Side-chain preferences of a minibinder against an Ideonella chorismate--pyruvate lyase family protein

The surface covered by the binder consists of an exposed strand edge, a group of tryptophans on and around it, and an arginine-bearing helix near the N-terminus. It belongs to the target, a chorismate--pyruvate lyase family protein from Ideonella. Every structure and binding outcome described here is a computational prediction, not a measurement.

The target sequence is: MRPVTGQALRWLRAEGSLTMHLRRARAPLTVQVLGQAREPARAEDARPLGLRPGTAVLGRTVLLVGDGRPMVLAHSVVRAAVARGPWRALGGLGSRPLAELLFTRADVDRSPLWQAWLPPAHPLARWVARAWQQATGQPFPGRGVWRRWSCFERQGQSLLVNEFFVPGEVAAWPVRARQRAGRYRRSE

The starting minibinder, of 66 residues, is: MYIQYIEITGKDKDGNDKNRKLIVKTKTEKKLDEVYQRVLALNPNYTVILSPYPPKGKAIIIYVFD

Structure prediction before any mutation:
């Protein structure tokens, strides 16, 4: 429905901690935990993790709220069989930002970022809209959704982080991160 | 030079699977952003994936802009 502006892409491609970028744009930033449970992996999560759809995973869903305004719905996924291993801290994170586990440790590597526009009828977009309404009491304010994702690796085990953005709102956010001309460059 | 790999997937009006693979190369970031906006505008009911990896297989369309 709504096309991406150049400003929205700067957010969708911003490297480093999304939590830190959001905190700079809209302090104070809080994490509202919407759920954490074992669940069957949806196809969109299984593929980046190298799993078959339906594989048991631990899923954690949060809403990132900046200055009282819901901004990003995030969904983190790890294979349930290894949730007691390198990523066991995910289970005990509570309301703390996941970024504390990811960006301060030398033994965690991140895959490149992916982005996808999901049209409104896409099952994942519908799931996001429902989760948003349940969490906020308000309809999801977009038609369709941007999904951004990457995998974090620790000791051979993958953690997938999905971040879902409201298209009209992300386009209006202040650009704070360094958005150099080389943000589209591939790693040489 | 800026490079973006794009995959467009979904079903057409007749219900058939459609997949299109693009490599877009531009001299400026501004031009690359313009191409994204046009791809989204022309494909409103499709999933548009912005991949960090080059596509595999055949039928890859390459656009180069100065």

The binder's third strand pairs with the target's edge, V48 and L50 forming backbone hydrogen bonds to target W117 and Q115. Its first helix lies against target V4, L9, R13, W117 and W146. Each mutant is compared with its parent, the best design up to that point, and all mutations are in the binder.

Together, E29A, L50D and Y53D are predicted to render the binder far less potent. In the parent, E29 forms a salt bridge with target R183, L50 rests against target Q115 and W146, and Y53 against target P112 and W114. The mutant cannot be placed reliably on the target. Carboxylates probably suit these largely nonpolar sites poorly, although no single mutation can be blamed.

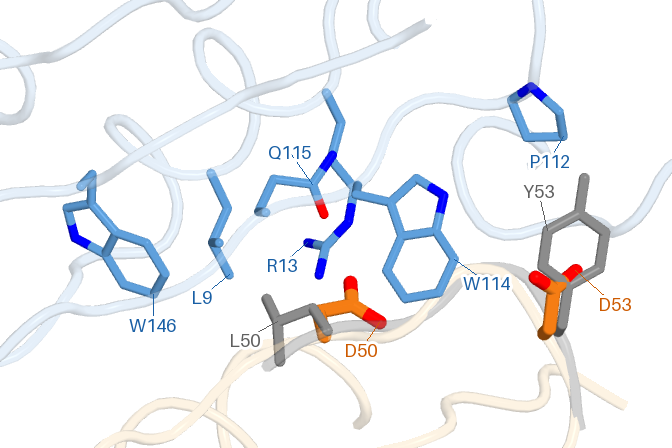
L50D and Y53D are laid onto the parent's pose near target P112, W114, Q115 and W146, with old side chains gray, new ones orange and target residues blue. Each close-up shows one of several predicted models, with close polar atoms joined by dashes; the text follows the consensus of the predictions, so the two can differ.

E29D with P52L probably impairs binding severely, according to the models. Aspartate shortens the side chain that reaches target R183, while leucine replaces a compact ring lying against target P112 and W114. No dependable binding mode emerges, and either change could be responsible.

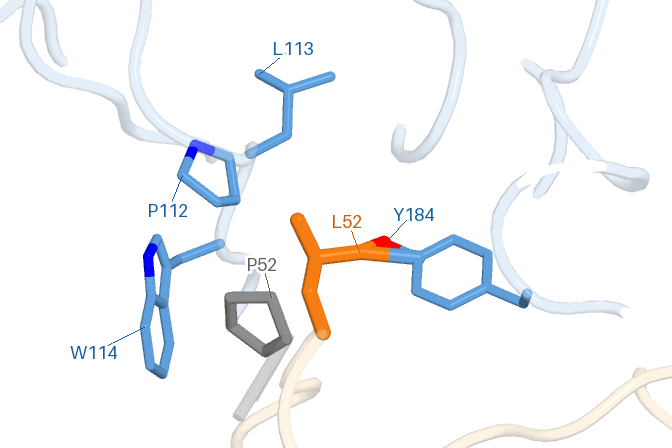
P52L is shown beside target P112, L113 and W114.

One would expect the mutant carrying Y36I, L40I and F65N to bind far more tightly than its parent. I36 keeps the tyrosine's contact with target L9 but gives up its hydrogen bond to target R13. I40, like the leucine, meets target W117 and W146, and position 65 has no lasting target contact in either form. The isoleucines may fit the hydrophobic surface better, but the contacts do not explain so large a gain. This mutant becomes the parent.

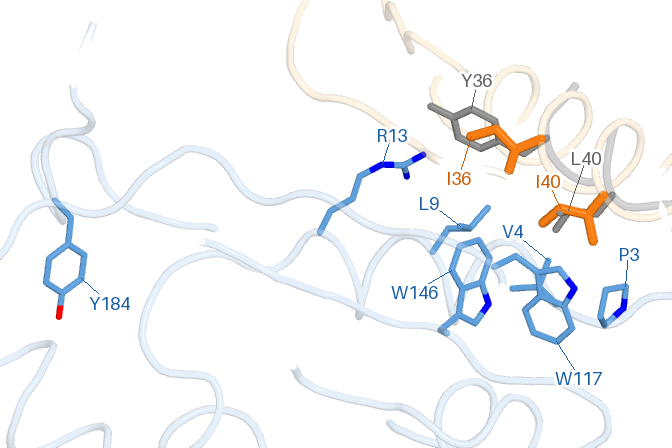
Y36I and L40I appear with target L9, R13, W117 and W146.

P52V seems to help predicted binding and is carried forward. Valine touches target P112 and W114 as proline does, while binder Y53 loses its contact with P112. A small hydrophobic residue without proline's backbone constraint may let the loop settle more comfortably, though no new contact shows this.

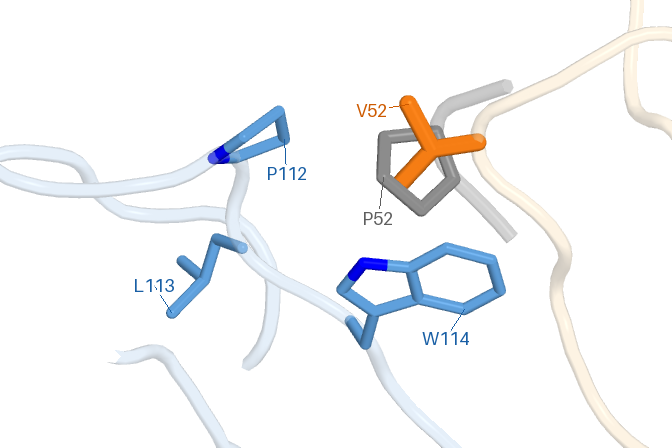
P52V is drawn next to target P112, L113 and W114.

If the binder is given I49M, L50F and V52M, it is expected to bind much worse. Position 49 keeps target W114 but exchanges A116 for W149. F50 retains the backbone bond to target Q115 and the contact with W146, but leans on L9 instead of Q115. M52 loses valine's hold on target P112 and W114. Binder E29 and D33 also lose their salt bridges to target R13, and D33 its contact with L9, although binder Q4 gains a hydrogen bond to R13. The longer side chains may together displace the helix.

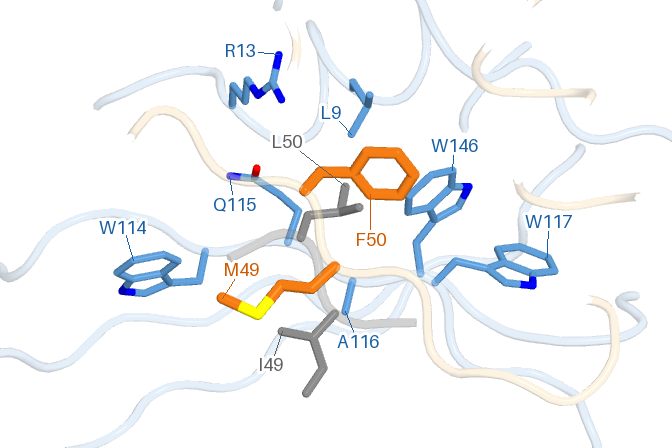
I49M and L50F are shown among target L9, W114, Q115, A116 and W146.

As a result of K18V, predicted affinity is neither gained nor lost. Neither lysine nor valine at this second-strand position makes a persistent target contact, and the parent is retained.

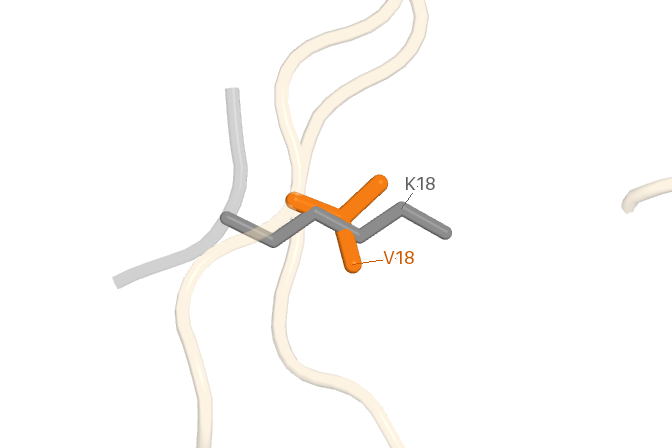
K18V is shown with no target residue close enough to draw.

L50R renders the binder far less potent in the prediction. Leucine lies against target Q115 and W146 within the strand pairing, whereas the arginine mutant has no well-defined placement. This single mutation shows that position 50 matters in its own right, presumably because a long, charged side chain is hard to accommodate there.

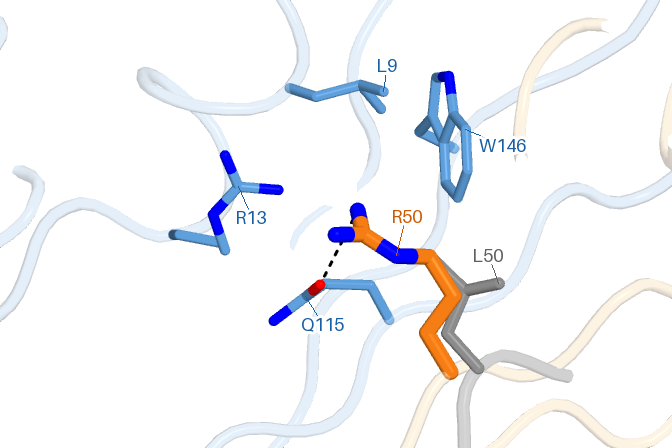
L50R appears beside target L9, R13, Q115 and W146.

A41E combined with V52P probably makes no difference to modelled binding. Neither alanine nor glutamate at position 41 engages the target steadily. Proline keeps valine's contacts with target P112 and W114, and binder Y53 regains P112. Since valine is favored over proline in isolation, A41E might offset the reversion, but the contacts do not show how. The parent keeps A41 and V52.

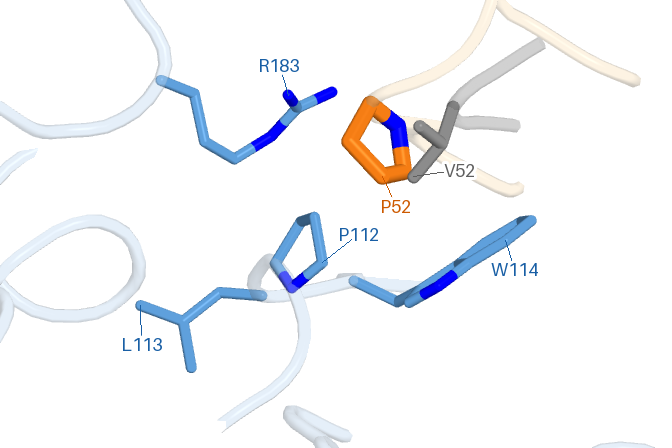
V52P is drawn with target P112, L113 and W114.

The K30E mutant would be expected to bind about as tightly as the parent. The lysine has no stable partner on the target, while glutamate forms a salt bridge with target R10. Such a pair may barely repay the cost of shedding water, and the mutation is not kept.

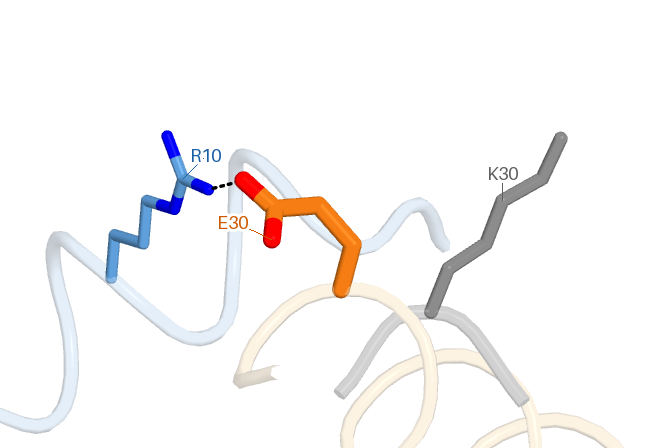
K30E is shown with target R10.

L32I seems not to matter for computed binding. Leucine only grazes target R13, whereas isoleucine rests on target Y184, and binder E29 loses its salt bridges to target R10 and R13. These changes may cancel or may each be small, and L32 stays.

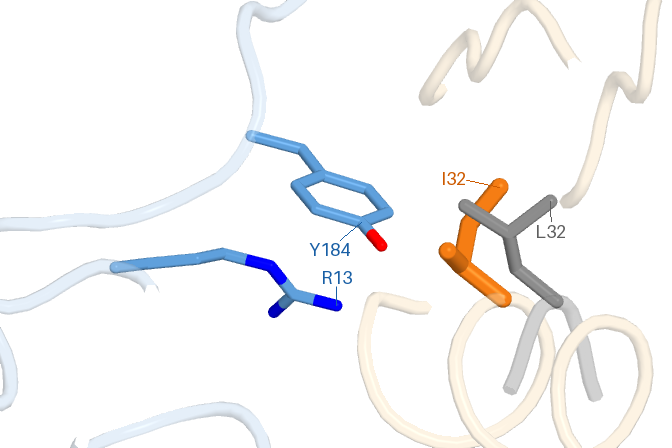
L32I appears with target R13 and Y184.

Given I40W, the binder is predicted to bind much worse. Isoleucine contacts both target W117 and W146, but tryptophan keeps only W146. Binder E29 loses its salt bridges to target R10 and R13, and binder D33 leaves target G6. New contacts, from binder M1, Y2 and P44 to target S187, R186 and W117 respectively, do not compensate. The indole is probably too bulky for this site and shifts the helix.

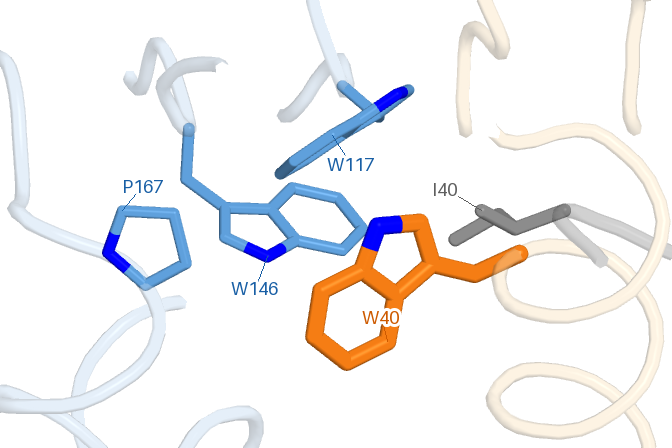
I40W is drawn near target W117, W146 and P167.

As a result of T47S, L50Y and Y53W, much predicted affinity is lost. In the parent, T47 brushes the target around W117, L50 meets target Q115 and W146, and Y53 meets target W114. The mutant yields no trustworthy complex. Crowding at position 50 is plausible, but cannot be separated from the other changes.

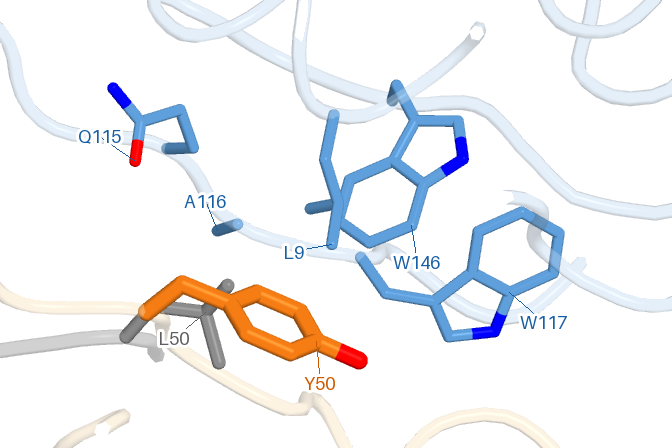
L50Y is shown among target L9, Q115, W117 and W146.

Q37M leaves the binder neither more nor less potent in the models. Glutamine lies against target T5, and methionine keeps this contact and adds target L9, while binder E29 loses its salt bridge to target R10. The added hydrophobic contact brings no evident net benefit, so Q37 remains.

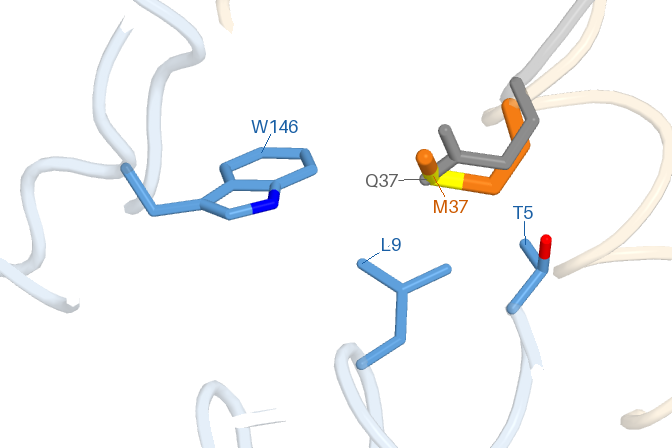
Q37M appears beside target T5, L9 and W146.

Q37A, I40L and L50D together probably impair binding greatly, as computed. They alter the side chains touching target T5, W117, W146 and Q115, and the mutant's position on the target is unresolved. Leucine at position 40 is compatible with the starting interface, so the aspartate beside target W146 is a likelier cause, though it is not tested alone.

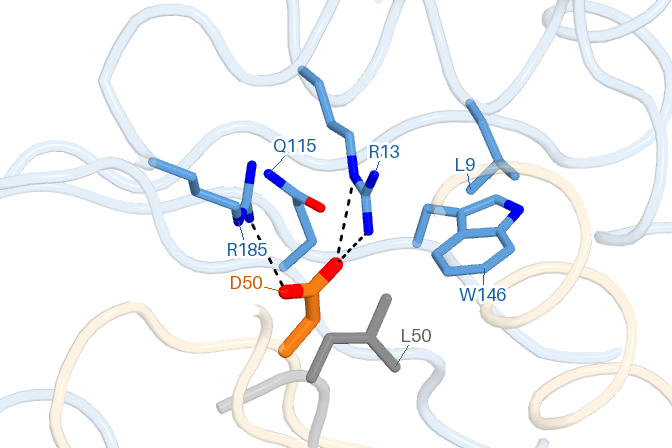
L50D is drawn with target L9, R13, Q115 and W146.

One would expect the Y46F, L50I and S51R mutant to bind far more weakly than the parent. Y46 makes only glancing contact with target W117 and P119, as S51 does with target W114, while L50 sits against target Q115 and W146. No convincing arrangement is found for the mutant. Isoleucine's branching may fit poorly, or the arginine may disturb the adjoining loop.

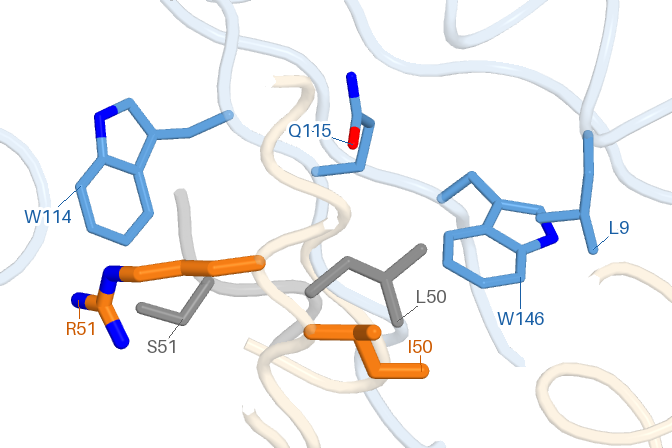
L50I and S51R are laid onto the parent's pose near target L9, W114, Q115 and W146.

A41E with Y63E seems to help predicted binding, and both are kept. Unlike alanine, E41 here rests against target M1, while position 63, in the fourth strand, has no sustained target contact before or after. Binder Y2 gains target Y184, and binder D33 and I36 engage target T5 while leaving G6 and L9 respectively. A better fit to the target's N-terminus may be responsible, but neither mutation can be credited alone.

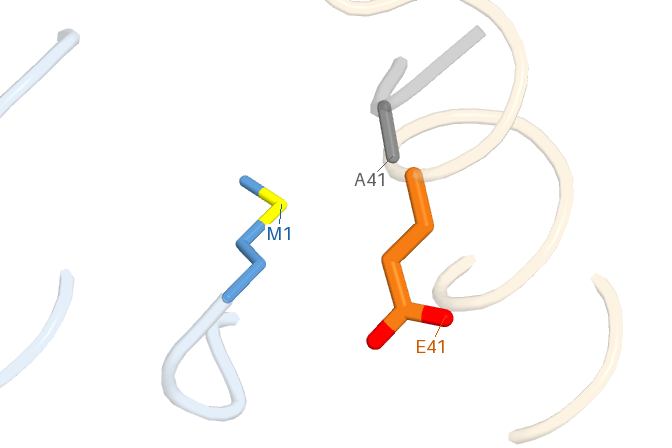
A41E is shown with target M1.

The best design overall carries Y36I, L40I, A41E, P52V, Y63E and F65N. It has a confidently modelled interface and is predicted to bind far better than the start.

Its sequence is: MYIQYIEITGKDKDGNDKNRKLIVKTKTEKKLDEVIQRVIELNPNYTVILSVYPPKGKAIIIEVND

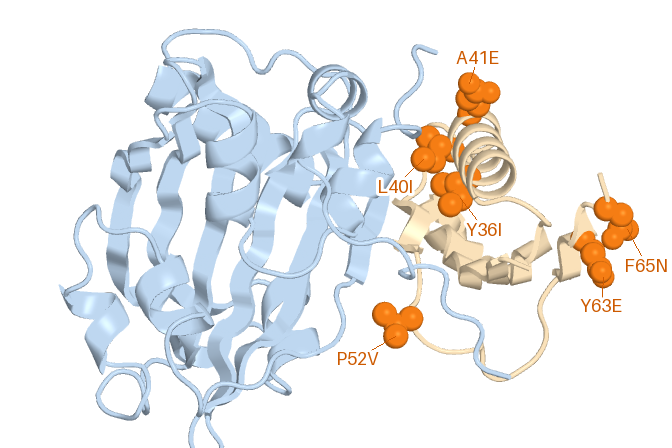
The final complex is shown with the target pale blue, the binder pale orange and side chains that differ from the start as orange spheres.

The predictions favor a binder whose V48 and L50 pair with the backbone of target W117 and Q115, supported by hydrophobic side chains of moderate size. Leucine is preferred at position 50, against target W146: every mutant replacing it fares far worse, although only arginine is tested alone. Isoleucines at 36 and 40 are favored as part of a combined change, with I40 spanning target W117 and W146. Valine suits position 52, where it joins binder I49 and Y53 around target W114. Along the helix, acidic E29 and D33 meet target R10, D33 also reaches R13, and Q37 hydrogen-bonds to target V4 and T5, though methionine serves about as well. An extra salt bridge from position 30 offers no clear gain. Above all, the predictions favor keeping charge, and probably aromatic bulk, out of position 50, and tryptophan out of position 40.